Researcher: The binder covers a mostly helical surface of an SCP2 sterol-binding domain-containing protein from a Chloroflexota bacterium, where tyrosine, methionine and leucine lie among charged side chains.

The target sequence is MDIQKLFDNDVPAWLTANAATARRVGAKYGFNITGDGGGKWFLDLSSTGPQIERSAGQRADCTITISAADFETLWGNLAAGESLYYSGRLWVSGDEMLALNLRDVLQRIKTAVG

The starting minibinder, 65 residues long, is SLAEKQARIARRFVRKYFGGDEEAFERAVEAYLRRHGLTRAQMPFHFFNMLFEIRLEALRRRAAQ

Modelled complex:
Amino acid sequence: MDIQKLFDNDVPAWLTANAATARRVGAKYGFNITGDGGGKWFLDLSSTGPQIERSAGQRADCTITISAADFETLWGNLAAGESLYYSGRLWVSGDEMLALNLRDVLQRIKTAVG
Amino acid sequence: SLAEKQARIARRFVRKYFGGDEEAFERAVEAYLRRHGLTRAQMPFHFFNMLFEIRLEALRRRAAQ
């Protein structure tokens, strides 16, 4: 998959079309996707958003760190995040409970892009 | 430890989605384990998947009220 296209093109389009739903999340997220094909993004799903952009050091409430290869596994099946987390391949910093809300959003985006 | 992290997360989850009603949360956990054919010893390996389903059910119940 093209992770940079997803975060640079598809997610911004979804946020524009679904702004009210996105803002209800009420949190700010970081994505640190390591390795070839990755990148760093900041996703604001609070009242100051919604918006997504390449990270420039913005403070997030919850940050997901994962390799590009493992992100492709996760995107194919969001429930696989549990095993990635246990094996240390998916790292969550900040407020782990906010990952539940993020999963709702990612599922909606995946359905729309799909 | 993993157990300590999960306990901390569960306490916050119960406060947020169950209003602190630990007995209602425990019933939801037992229902989840039964639904998926899981033992209590297996629960820590399904923790976030379990919380996700329990949260969806709790939100549906509130929307129906």
């Amino acid at each position: 998959m093209d992770i940079q296209k997803l975060f640079d093109n598809d997610v911004p389009a979804w946020l524009t079309a679904n702004a009210a739903t996105a803002r209800r999340v009420g949190a700010k997220y970081g994505f640190n996707i390591t390795g070839d094909g990755g990148g760093k993004w900041f996703l604001d799903l609070s009242s100051t958003g919604p918006q997504i952009e390449r990270s420039a050091g913005q403070r997030a409430d919850c940050t997901i760190t994962i390799s590009a290869a493992d992100f492709e596994t996760l995107w194919g099946n969001l429930a696989a995040g549990e095993s990635l987390y246990y094996s240390g391949r998916l790292w969550v910093s900040g407020d782990e409970m906010l990952a539940l809300n993020l999963r709702d959003v990612l599922q909606r985006i995946k359905t729309a892009v799909g | 430890s993993l157990a300590e992290k999960q306990a901390r997360i569960a306490r916050r989850f119960v406060r947020k989605y169950f209003g602190g009603d630990e007995e209602a949360f425990e019933r939801a956990v037992e229902a989840y384990l039964r639904r998926h054919g899981l033992t209590r010893a297996q629960m820590p390996f399904h923790f976030f998947n379990m919380l996700f389903e329990i949260r969806l059910e709790a939100l549906r119940r509130r929307a129906a009220q």

How does it sit?

Modeller: Binder helices 1 and 3 meet the target between E82 and D104. Every structure and binding change here is a computed prediction rather than an observation.

Researcher: The first mutant is I9M+R55N. I9 in helix 1 grazes target E96 and M97, while R55 in helix 3 rests on L100 and hydrogen-bonds to N101. What happens?

Modeller: It is a large predicted loss, with no reliable pose. Asparagine may be too short and polar to cover target L100, though I9M could also contribute.

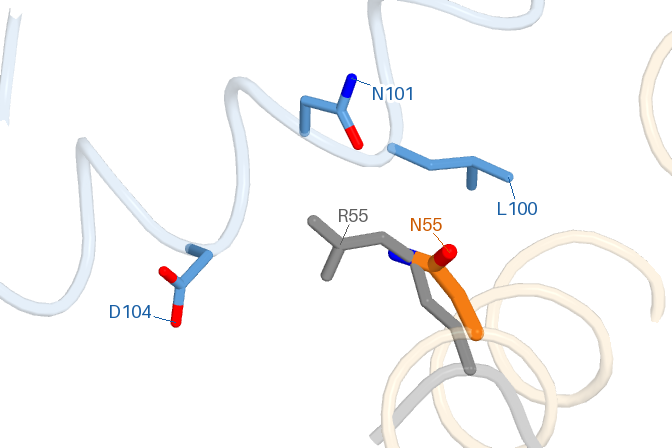
R55N near target L100, N101 and D104, with the old side chain gray, the new one orange and the target blue. Dashes in these pictures mark polar contacts in a single prediction; the description keeps to bonds found in a majority of the models.

Researcher: What about L2Y+R8H in helix 1? L2 lies against target Y86, and R8 brushes E96.

Modeller: The pair is predicted to be neutral and is not kept. Y2 leans on target Y85 instead, and H8 finds no lasting partner. One aromatic contact seems about as good as the other.

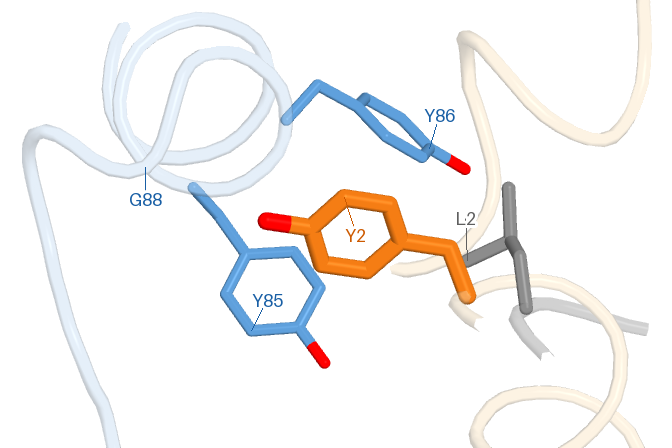
L2Y beside target Y85 and Y86.

Researcher: In helix 3, F47's backbone hydrogen-bonds to target E82, and L51 touches L100. How does F47K+L51M fare?

Modeller: Predicted affinity is much lower, and the placement is uncertain. Lysine could make the same backbone bond, so the cause may be the missing ring or a poorer fit against target L100.

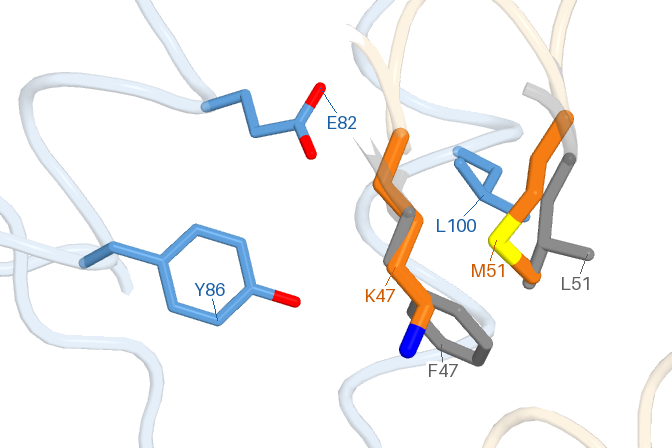
F47K+L51M with target E82, Y86 and L100.

Researcher: Next is F48Y+R55M. F48 rests on target E82 and Y85, with a backbone bond to E82, and R55 contacts L100 and N101.

Modeller: This is a large predicted gain and becomes the running best. Y48 adds target Y86, and binder N49 now nestles against A79. M55 gives up the N101 hydrogen bond but stays on L100, which plausibly prefers a nonpolar neighbour. This mutant alone cannot divide the credit.

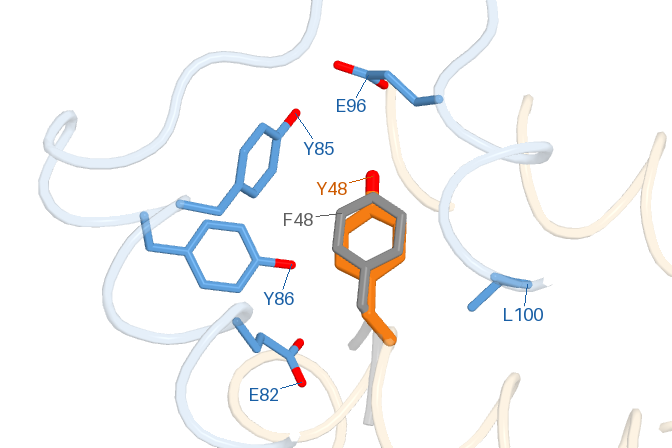
F48Y among target E82, Y85 and Y86.

Researcher: On that background, what does R12I+F52V do? R12 forms a salt bridge with target D95 and touches M97; F52 lies across R103 and D104.

Modeller: It is predicted to weaken binding sharply, leaving no dependable pose. Isoleucine cannot form the salt bridge, and valine covers less surface than a ring. Either could be responsible.

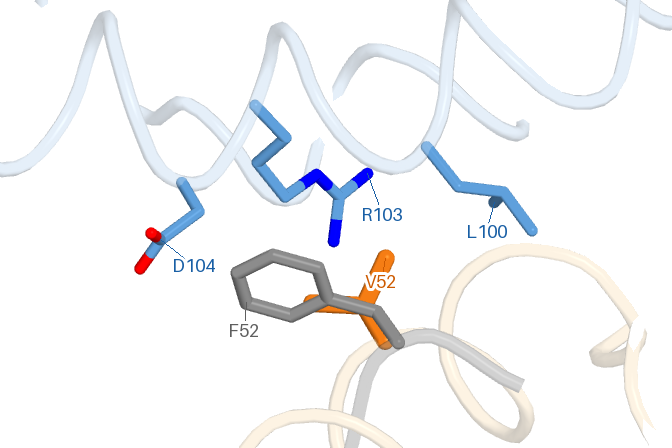
F52V facing target L100, R103 and D104.

Researcher: And F13L+Y48H? F13 meets target L100 from helix 1, and Y48 spans E82, Y85 and Y86.

Modeller: The pair is predicted to be strongly deleterious, with no trustworthy complex. Both side chains shrink, and histidine is more polar, so the hydrophobic centre is probably less well filled.

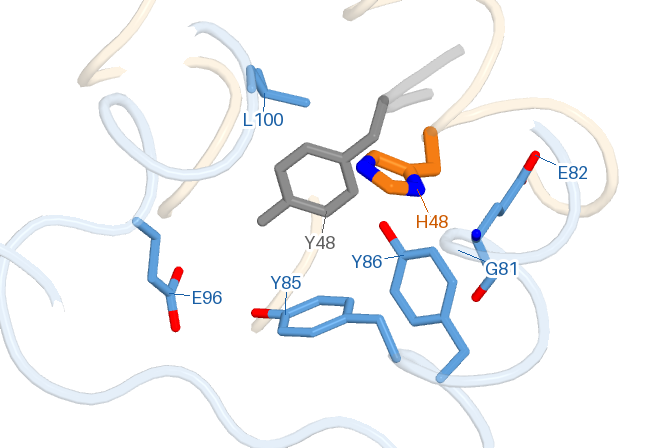
Y48H near target E82, Y85 and Y86.

Researcher: K5R+K16S changes two helix 1 lysines. K5 hydrogen-bonds to target Y85 and pairs with E96, while K16 lies along M97.

Modeller: Predicted affinity is lower. R5 keeps both interactions, but S16 scarcely reaches target M97, and binder Y48 loses Y86. Removing lysine's long carbon chain from M97 may explain part of it.

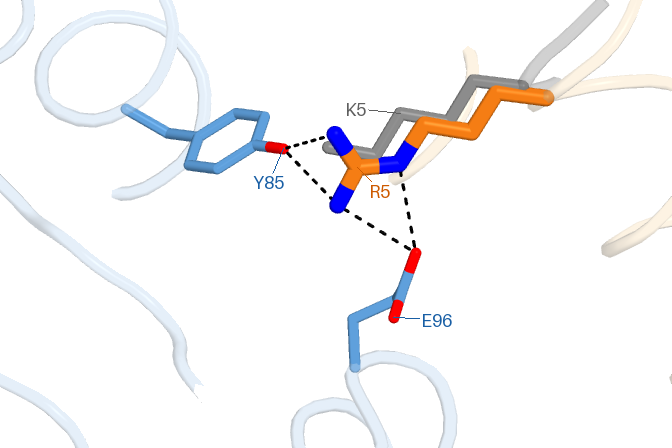
K5R with target Y85 and E96.

Researcher: What of K5H+M55F, which replaces that partner of target Y85 and E96 along with the methionine on L100?

Modeller: It brings a large predicted loss and no settled pose. Histidine is shorter and mostly uncharged, a poor partner for target E96, and a rigid ring may not fit where methionine does.

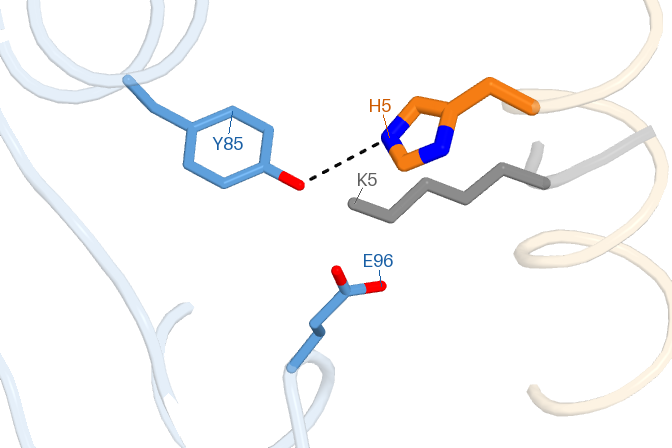
K5H beside target Y85 and E96.

Researcher: In L2W+F47Q, the old residues touch target Y86 and, through the backbone, E82. What follows?

Modeller: The pair is predicted to weaken binding greatly. Both contacts survive, and binder H46 adds a backbone bond to E82. However, binder Y48 leaves target Y85 and Y86 for A99 and L100, and binder Q6 loses its bond to Y86. Disturbed packing around those tyrosines is a likely cause.

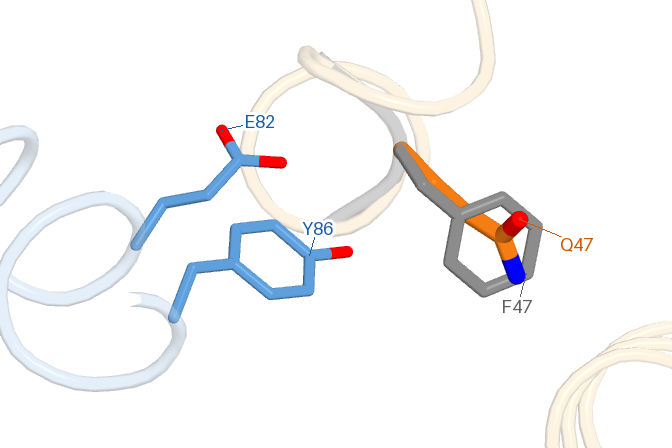
F47Q near target E82 and Y86.

Researcher: F52Y+M55Y puts tyrosines where F52 meets target R103 and D104 and M55 meets L100. What is the prediction?

Modeller: A large loss, with no credible pose. Position 52 gains only a hydroxyl, whereas 55 trades a flexible chain for a bulky ring, making it the likelier suspect.

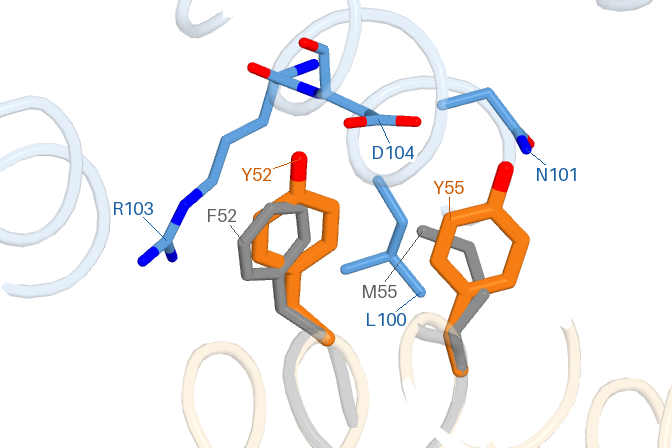
F52Y+M55Y laid onto the earlier pose, with target L100, N101, R103 and D104.

Researcher: How about F45G+Y48F in helix 3? F45 only skims target E82, and Y48 contacts E82, Y85 and Y86.

Modeller: This is predicted to be neutral, so the running best stands. G45 remains marginal, and F48 exchanges target Y86 for E96. The hydroxyl at 48 looks dispensable, which points toward R55M for the earlier gain.

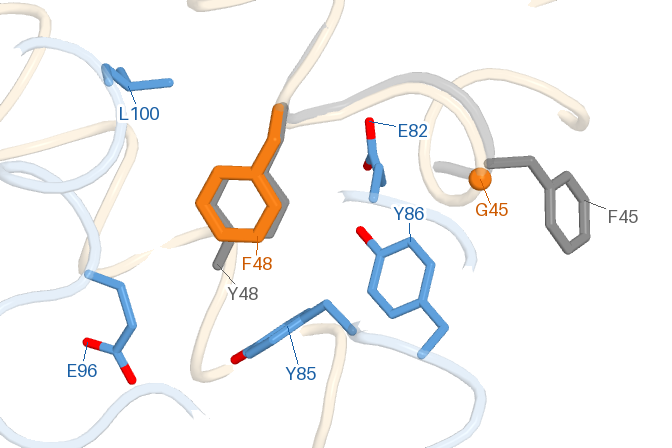
F45G+Y48F with target E82, Y85, Y86 and E96.

Researcher: Then K5R+M55R: K5 engages target Y85 and E96, and M55 sits on L100.

Modeller: Predicted affinity is far lower. R5 hardly reaches its partners. R55 touches target L100 and N101, but binder Y17 loses its bond to N101 and Y48 loses Y86. The drop exceeds that of the other K5R mutant, consistent with methionine suiting 55 better.

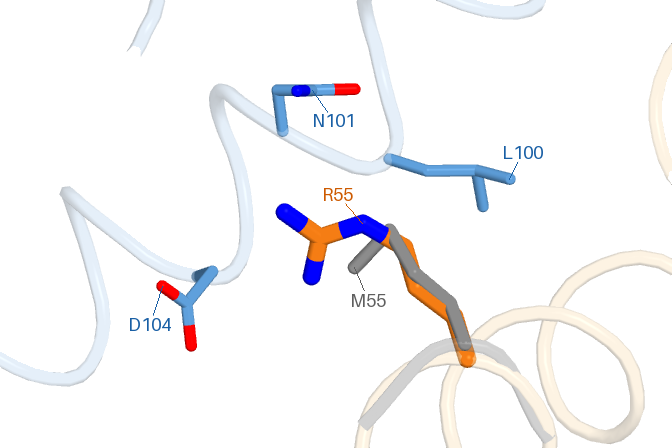
M55R beside target L100, N101 and D104.

Researcher: What does K16L+Y48Q do? K16 rests on target M97, and Y48 on E82, Y85 and Y86.

Modeller: It is predicted to be highly deleterious. L16 still covers M97, but Q48 retains only E82. Losing the ring's contact with both target tyrosines is the probable cost.

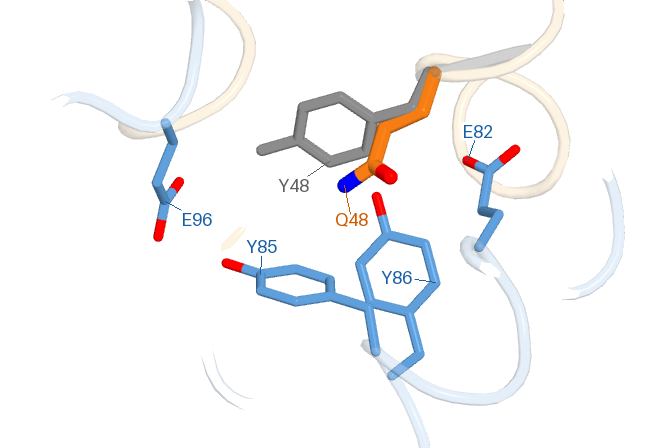
Y48Q with target E82, Y85 and Y86.

Researcher: F47E+Y48M alters both neighbours whose backbones bond to target E82, including the ring on Y85 and Y86.

Modeller: The result is a large predicted loss. The backbone bonds persist, but M48 exchanges target Y85 for L100, and binder N49 lets go of A79. Glutamate near target E82 may also be repelled.

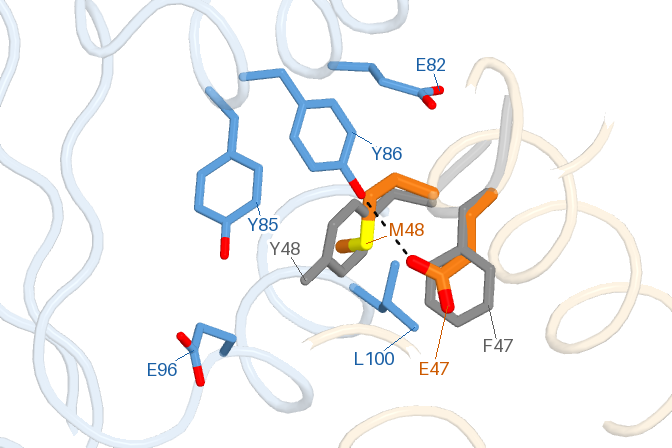
F47E+Y48M near target E82, Y85, Y86 and L100.

Researcher: And F47E+M55L, at the backbone bond to target E82 and the contact with L100?

Modeller: It is predicted to weaken binding severely, and no convincing pose emerges. Every mutant replacing F47 fares badly, so its ring may support the local structure. That leaves leucine's own effect unclear.

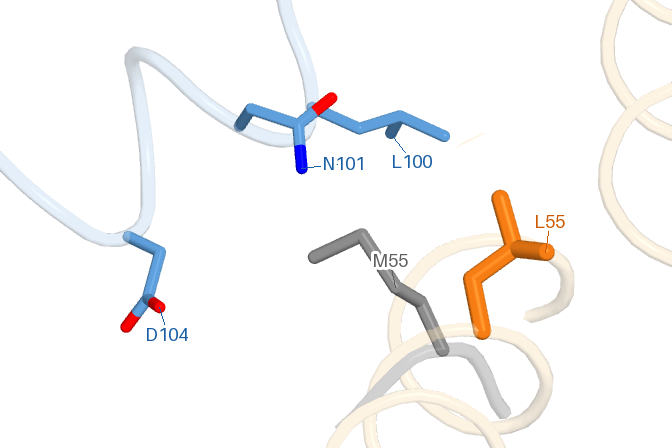
M55L laid onto the earlier pose, with target L100, N101 and D104.

Researcher: Y48F+F52Y moves a hydroxyl between rings. Y48 touches target E82, Y85 and Y86; F52 touches R103 and D104.

Modeller: This is predicted to be beneficial and becomes the running best. F48 again exchanges Y86 for E96, and Y52 keeps the same partners. Since Y48F appears in a neutral mutant, F52Y is the likelier contributor. A hydroxyl may suit that charged edge, although no new hydrogen bond explains the gain.

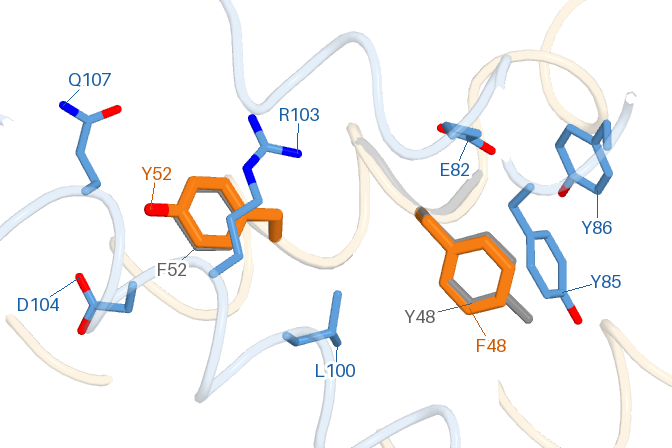
Y48F+F52Y with target E82, Y85, R103 and D104.

Researcher: From there, what about N49M+M55Y? N49 in helix 3 hydrogen-bonds to target E82, R103 and the A79 backbone. M55 now touches L100 and N101.

Modeller: Predicted affinity is much lower, and the binder shifts. M49 merely brushes R103, Y55 moves to M97 and N101, and binder R12 trades target D95 for E96, which K5 no longer pairs with. Methionine cannot replace asparagine's hydrogen bonds, and the ring at 55 may add strain.

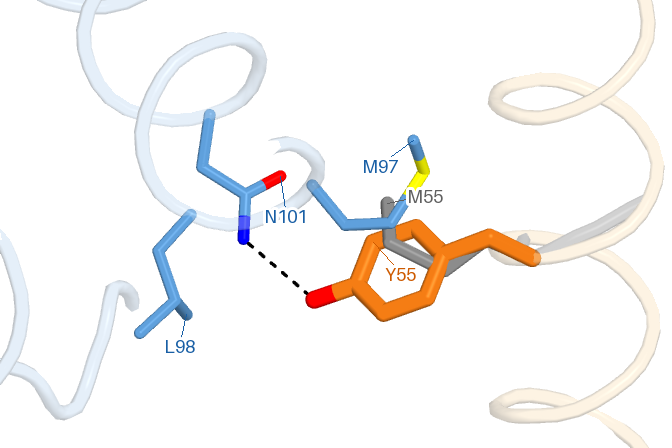
M55Y with target M97, L98 and N101, the old binder laid onto the new pose.

Researcher: K5F+F13E replaces the lysine bonded to target Y85 and E96 and the ring on L100. What happens?

Modeller: It gives a large predicted loss, with no reliable placement. It removes a salt bridge and puts a charge beside a hydrophobic target residue, either of which could be costly.

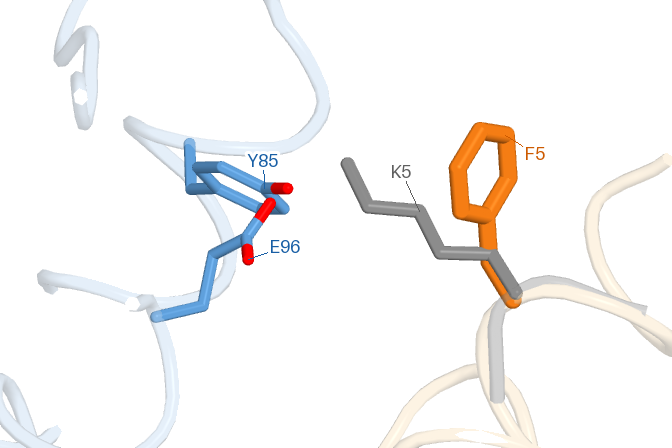
K5F laid onto the earlier pose, with target Y85 and E96.

Researcher: Which design is best overall?

Modeller: The one carrying F52Y+R55M, with F48 restored. Its modelled interface is confident, and its predicted affinity is far higher than the starting design's.

Its sequence is SLAEKQARIARRFVRKYFGGDEEAFERAVEAYLRRHGLTRAQMPFHFFNMLYEIMLEALRRRAAQ

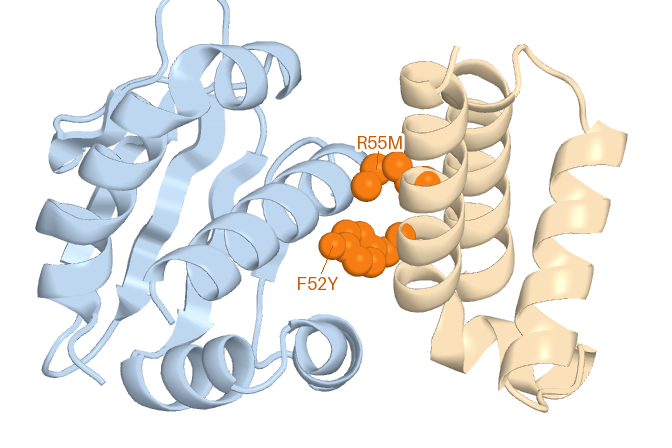
The final complex, target pale blue and binder pale orange, with side chains that differ from the start as orange spheres.

Researcher: What does this target want from a binder?

Modeller: The predictions favor nonpolar cover for target L100 from binder F13, L51 and a flexible M55. They favor phenylalanine or tyrosine at 48 against target Y85, and tyrosine at 52 across R103 and D104. Target E82 accepts backbone bonds from binder 47 to 49, with F47 retained and N49 adding side-chain bonds. On helix 1, they favor K5 and R12 opposite target E96 and D95, and a long side chain at 16 over M97.

Because substitutions come in pairs, individual preferences remain inferences. Still, the predictions argue against rings or arginine at 55, charge at 13 or 47, nonaromatic residues at 48, and giving up the hydrogen bonds of N49.